A protein surface crowded with charged side chains poses a difficult problem for a binder. Those groups are already well solvated, so any that the binder covers must be offered a partner in place of water. The site considered here, on a protoglobin domain-containing protein from Peribacillus, mixes acidic, basic and neutral polar residues with a few nonpolar ones, spread over helices and loops.

The target sequence, which may be one domain of the protein, is: MKRIWRNKQKIDSIDYMQYKEHVGINNREYPSVLNQVDMIHLTIEDLCIIRSLQEQVKEHLTQIVGDFYKNLENEPSLMKIIKDNGSVDRLKKTLHPHMFEMFSGTIDDAYIKQRYIIAQVHVRIGLQPKWYMSAFQDLLQSLIIHVISNIKNIEQYQDNILAVTKIFNLEQQIVLEAYELENEKIRQKNLAKRDD

The starting design is a helical minibinder of 85 residues: DLKERLKAVETLEELERLRIEFAARYDELSELLERLDKDDDEYIETWFERSELKQESRAAAKRFEREFPGSEAARRAWEFYESLR

All structures and changes in binding described here come from computation, and none from experiment.

In the starting model, the binder's third helix lies across the site. Binder residues Ile44, Trp47, Phe48 and Ser51 cover a patch that includes the target's Leu61, His96, Pro97 and Phe100. Farther along, binder Gln55, Glu56, Arg58 and Arg66 make polar contacts, while Tyr81 reaches the target from the fourth helix. Each variant is made from, and compared with, the best design so far, called the parent.

Trp47Tyr + Glu82Ile gives a large predicted gain. The binder's tryptophan rests against target Pro97 and Glu101, and tyrosine keeps that contact while adding a hydrogen bond to Glu101. A phenol suits such a spot, with a ring to cover the proline and a hydroxyl to donate to the carboxylate. Position 82, in the fourth helix, has no consistent target contact before or after. The new hydrogen bond is thus a plausible explanation, although the two mutations are not tested separately. Both are carried forward in the new parent.

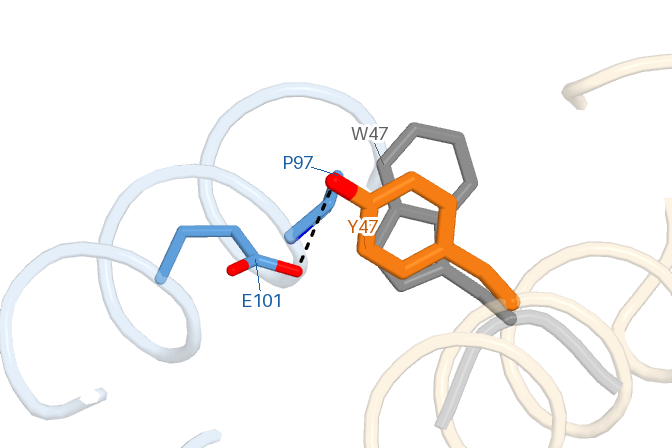
Trp47Tyr beside target Pro97 and Glu101, with the old side chain in gray, the new one in orange and target residues in blue. These views use one predicted model apiece and draw its polar contacts as dashes; the discussion ignores those that don't recur across predictions.

Ala59Leu ranks lower than the parent. Either side chain at this third-helix position touches target Glu21 and His22, but with leucine the binder's Glu56 loses its hydrogen bond to His22, and its Ile44 shifts from target His96 and Pro97 to Lys93. The larger residue probably nudges the helix out of its seat, so alanine stays.

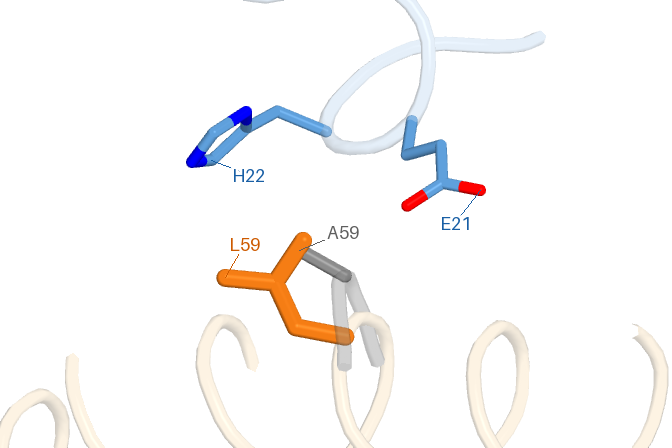
Ala59Leu with target Glu21 and His22.

Gln55Asn + Glu56Arg brings a large predicted loss. In the middle of the parent's third helix, Gln55 hydrogen-bonds to target Arg51 and Gln54, and Glu56 both bonds to and lies against target His22. Asparagine shortens the reach of the amide, and arginine replaces an acceptor with a positively charged donor. The variant cannot be placed reliably on the target, so its contacts are unknown, and either mutation could be responsible.

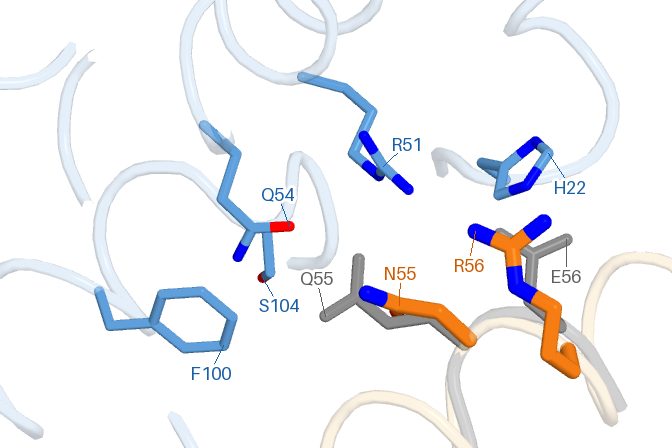
Gln55Asn + Glu56Arg, laid onto the parent's pose, with target His22, Arg51 and Gln54.

Glu56Leu on its own is predicted to bind much more weakly. Leucine could in principle lie against the ring of target His22, but it cannot accept a hydrogen bond, and no dependable binding arrangement emerges. Together with the arginine variant, this suggests that the carboxylate matters at position 56 and that bulk is no substitute.

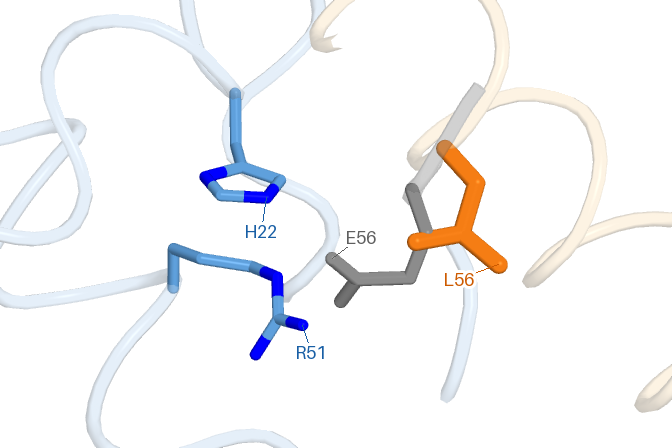
Glu56Leu with target His22 and Arg51.

With Arg58Glu, predicted affinity is far lower. The binder's arginine donates a hydrogen bond to the backbone of target His22, whereas glutamate finds no lasting contact. Backbone carbonyls need donors, and a carboxylate has no hydrogen to offer them, which may explain the loss.

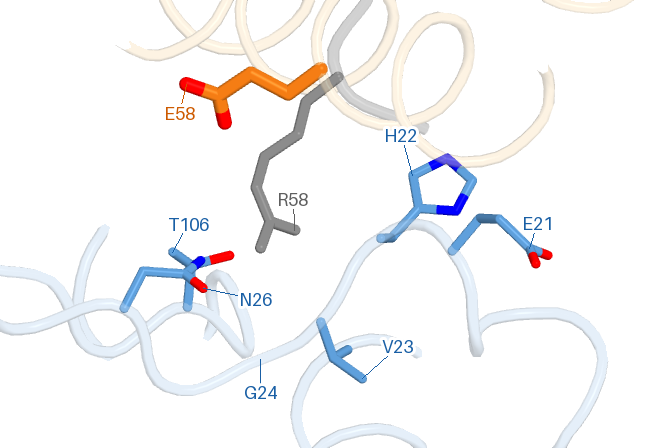
Arg58Glu near target His22, Val23, Gly24, Asn26 and Thr106.

Tyr47Met + Arg66Asn ranks far lower, and its position on the target is uncertain. Methionine lacks the ring and hydroxyl with which the binder meets target Pro97 and Glu101. Asparagine, toward the other end of the third helix, lacks the charge for the salt bridge that Arg66 makes with target Glu21. Each mutation removes a partner for a target carboxylate, but their shares of the loss cannot be separated.

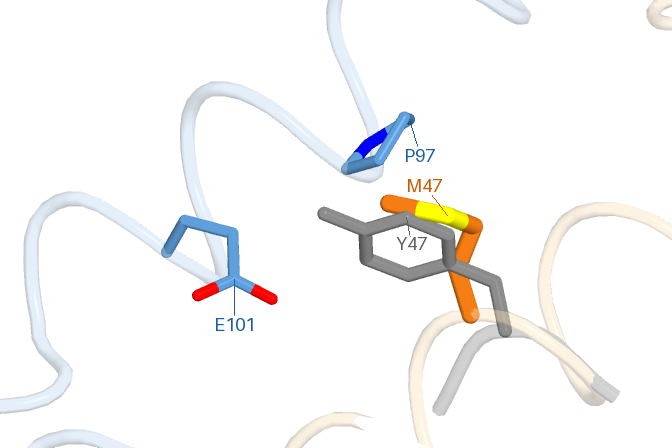
Tyr47Met with target Pro97 and Glu101.

Lys38Leu produces a large predicted loss. The lysine sits in the loop before the binder's third helix and only brushes target Lys93, yet with leucine there is no trustworthy model of the complex. So faint a contact does not explain the result.

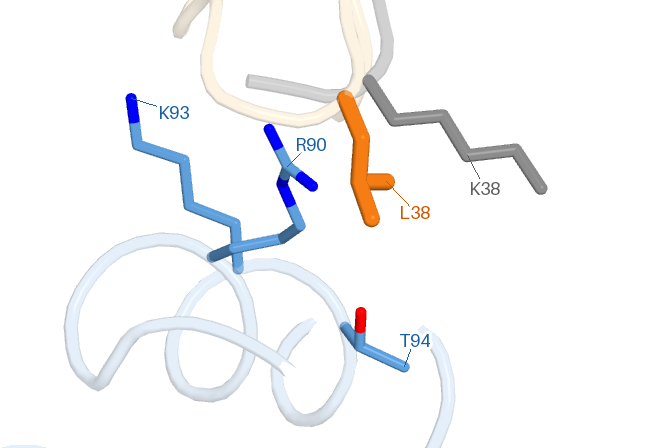
Lys38Leu, laid onto the parent's pose, with target Arg90, Lys93 and Thr94.

Lys62Ala is predicted to bind more tightly. The lysine, on the third helix, lies against target Glu21 without forming a salt bridge, and alanine preserves the contact. The contacts alone therefore show no cause. Alanine does favor helices, and it removes a flexible, charged chain from the neighborhood of target Lys20, either of which might help. This variant becomes the parent.

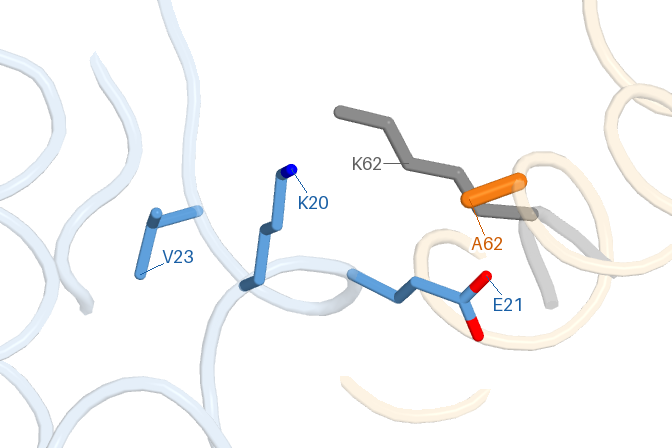
Lys62Ala with target Lys20, Glu21 and Val23.

Glu45Asn leaves predicted affinity about the same. Although position 45 belongs to the third helix, neither residue makes a regular contact with the target. Elsewhere, binder Arg58 picks up a hydrogen bond to the backbone of target Glu21, to no evident benefit. The mutation is not kept.

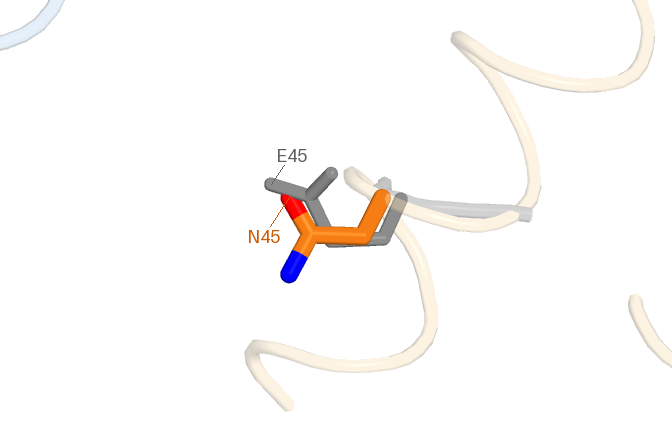
Glu45Asn, with no target residue close enough to be drawn.

For Phe48Trp + Arg58His, the result is a large predicted loss. The binder's phenylalanine fits against Leu61, Phe100 and Lys58 of the target. Tryptophan loses Leu61 and touches the polar Gln54 and Glu55 instead. Nearby, binder Glu52 loses its salt bridge to target Lys58 and its contact with Phe100, and binder Ser51 loses a hydrogen bond to Glu101.

At binder position 58, arginine in this parent bonds to target Asn26 and the backbone of Val23. Histidine keeps the Asn26 bond, switches to the backbone of Glu21, and touches His22, Val23 and Thr106. Since histidine remains well engaged, crowding by the indole is an attractive explanation, though neither mutation is isolated.

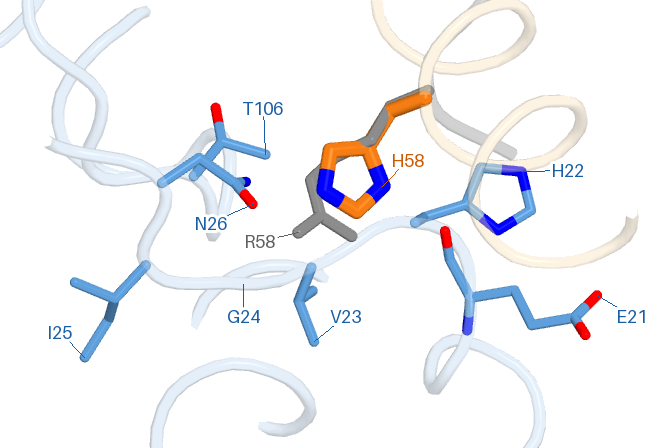
Arg58His with target Glu21, His22, Val23, Asn26 and Thr106.

Ala8Arg ranks level with the parent. The position is in the binder's first helix, away from the interface, and neither side chain engages the target. The bond from binder Arg58 to the backbone of target Glu21 appears again, once more without a gain, and Ala8 is retained.

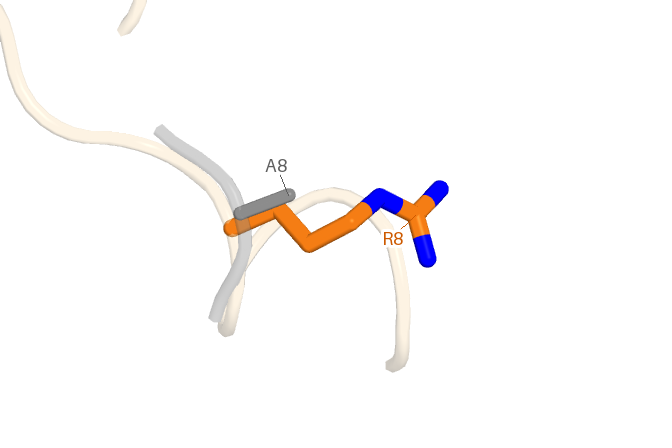
Ala8Arg, with no target residue near enough to be drawn.

Predicted affinity is lower for Asp39Asn + Glu79Ile. In the parent, the binder's loop residue Asp39 forms a salt bridge with target Arg90 and a backbone hydrogen bond with Lys93. Asparagine merely grazes these residues and target Asp89. On the fourth helix, binder Glu79 pairs with target Arg28, while isoleucine makes no stable contact. Both mutations take an acid away from a target arginine, so charge pairing at one or both edges of the site probably contributes.

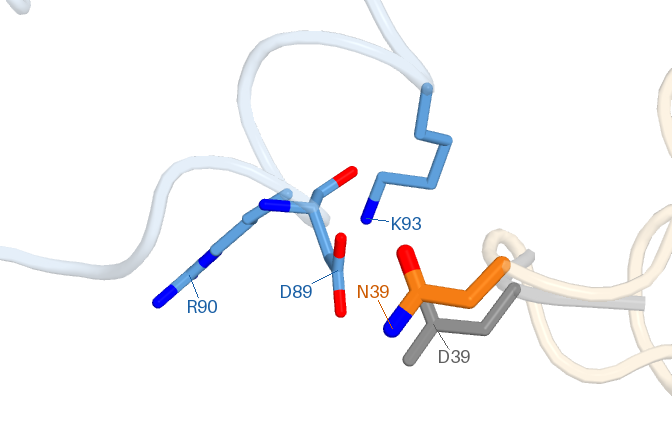
Asp39Asn with target Asp89, Arg90 and Lys93.

Tyr47Arg + Tyr81Val also ranks lower. The binder's new arginine still lies against target Pro97 and Glu101 and forms a salt bridge with the latter, but valine gives up the hydrogen bond from Tyr81 to target Asp108. Binder Ile44 and Phe48 change some of their neighbors, and the bonds from binder Gln55 to target Arg51 and from binder Glu56 to target His22 disappear. Whichever mutation causes this, the new salt bridge evidently does not make up for what is lost.

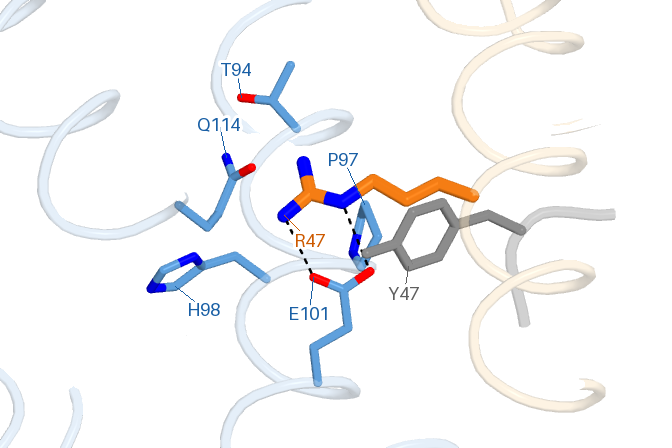
Tyr47Arg with target Pro97, His98 and Glu101.

Arg58Gln yields a predicted gain. Where the binder's arginine bonds to target Asn26 and the backbone of Val23, glutamine bonds to the backbone of His22 and to Thr106, against which it also rests. Asn26 now accepts new company from the binder's fourth helix, a hydrogen bond with Tyr81 and contact with Ile82. The shorter, neutral side chain may leave room for that helix to approach. Glutamine is also close to glutamate in shape but can donate hydrogen bonds, so their opposite outcomes suggest a need for a donor, a dislike of negative charge, or both. Gln58 is carried into the new parent.

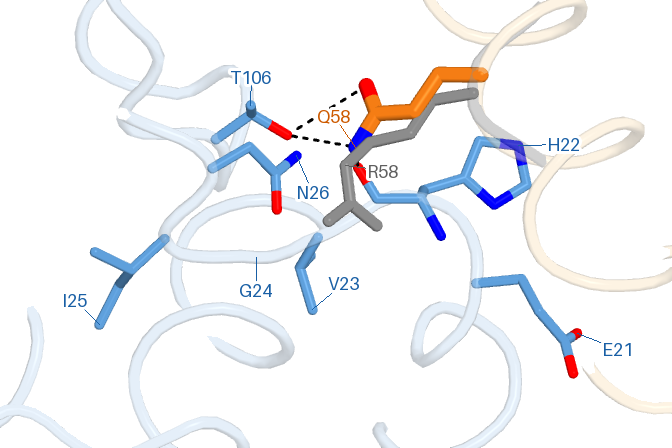
Arg58Gln with target His22, Val23, Asn26 and Thr106.

Gln55Ala is predicted to bind far more weakly, and the model cannot settle where the binder sits. A methyl group cannot replace the amide's hydrogen bonds to target Arg51 and Gln54. This single mutation shows that the predicted complex depends heavily on the side chain at position 55.

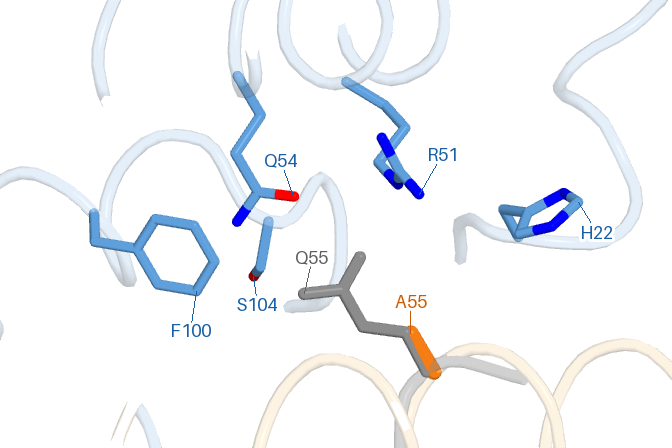
Gln55Ala with target Arg51, Gln54 and Phe100.

Gln55Lys likewise ranks far lower, again without a reliable placement. Lysine has ample length, but it cannot accept a hydrogen bond and would bring positive charge close to target Arg51. Taken with alanine, and less directly with asparagine, it suggests that the position needs both glutamine's reach and its ability to donate and accept.

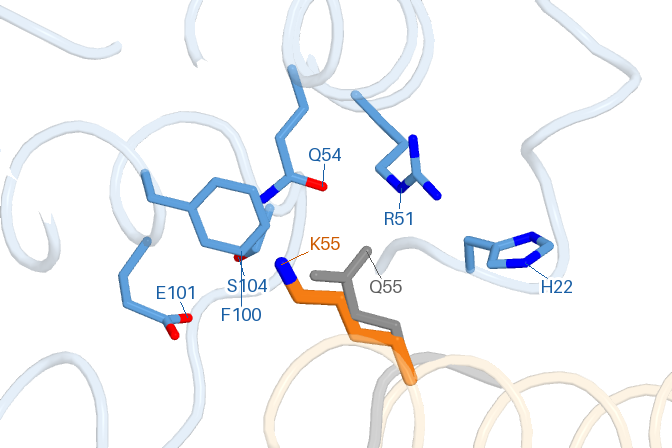
Gln55Lys, laid onto the parent's pose, with target Arg51, Gln54 and Phe100.

Lys38Glu leads to a large predicted loss. An acid might seem suited to the target's Arg90 and Lys93, but the glutamate only skims these residues and Thr94, much as lysine skims Lys93. Far away, the binder's fourth helix loses the salt bridge from Glu79 to target Arg28 and the contacts of Tyr81 and Ile82 with target Asn26. Because leucine also fares badly here, lysine may help to set the conformation of the binder's loop, though the local contacts cannot confirm this.

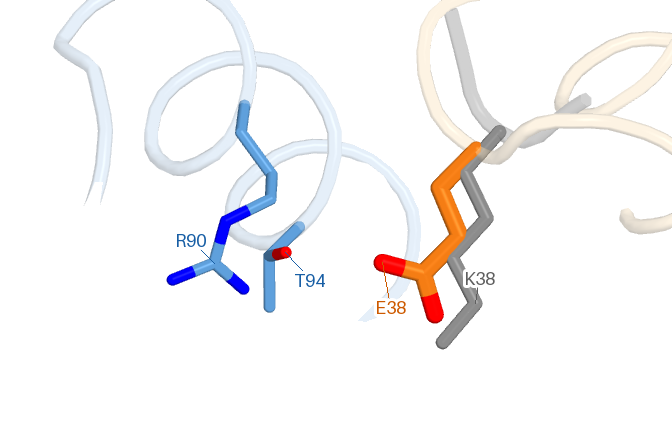
Lys38Glu with target Arg90 and Thr94.

With Phe48Tyr + Arg66Leu, predicted affinity is much lower. Tyrosine keeps contact with target Lys58 and Phe100 but, like tryptophan, loses Leu61, perhaps because the recess has no room for a larger, more polar ring. Leucine at binder position 66 removes a like-charge encounter with target Lys20, but also the salt bridge with Glu21, which it scarcely reaches. Binder Glu56 and Gln58 lose contacts with target His22, and Ile82 leaves Asn26. Either mutation, or both, may account for the outcome.

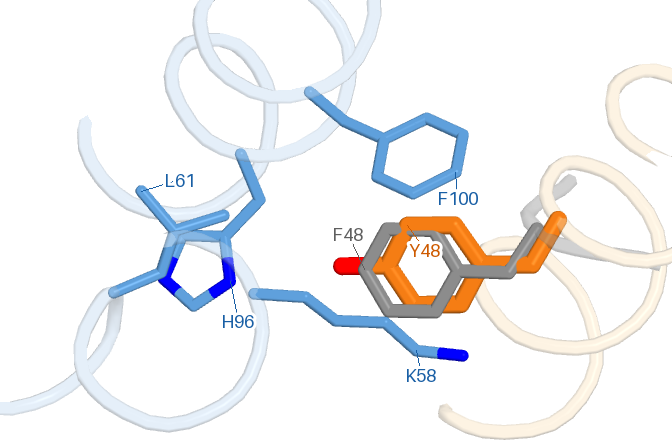
Phe48Tyr with target Lys58, Leu61, His96 and Phe100.

The best design overall carries Trp47Tyr + Arg58Gln + Lys62Ala + Glu82Ile. It ranks far higher than the starting design, and its interface is predicted with confidence.

Its sequence is: DLKERLKAVETLEELERLRIEFAARYDELSELLERLDKDDDEYIETYFERSELKQESQAAAARFEREFPGSEAARRAWEFYISLR

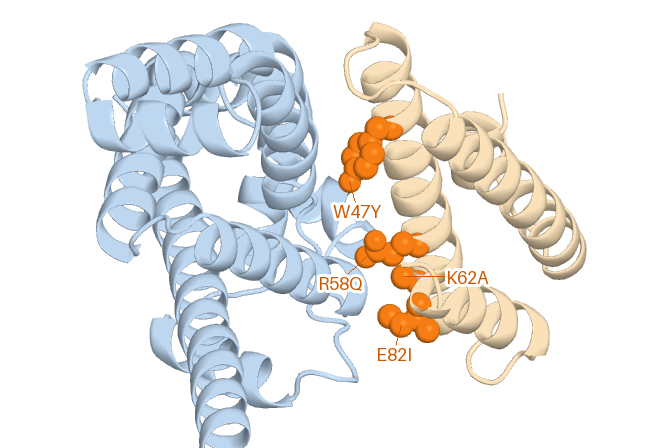
The whole final complex, with the target in pale blue, the binder in pale orange and side chains that differ from the start as orange spheres.

For this target, the predictions favor a helix that combines a snug nonpolar patch with well-placed polar groups. The patch uses binder Ile44 against target His96 and Pro97, Tyr47 against Pro97 and Glu101, and Phe48 against Leu61 and Phe100. The polar center has the clearest support from single mutations: glutamine at binder position 55 for target Arg51 and Gln54, glutamate at 56 for His22, and a neutral amide at 58 for the His22 backbone and Thr106. Alanine is preferred at binder positions 59 and 62, beside target Glu21.

At the edges, the favored design pairs binder Arg66 with target Glu21, Glu79 with Arg28, and Tyr81 with Asn26 and Asp108, and keeps Asp39 near Arg90 and Lys93. The evidence for these residues, as for Tyr47 and Phe48, comes from paired mutations and is less direct. The predictions argue against extra bulk at binder position 59 and probably 48, an acid at 58, removal of the hydrogen-bonding groups at 55 and 56, and replacement of Lys38, however slight its contact appears.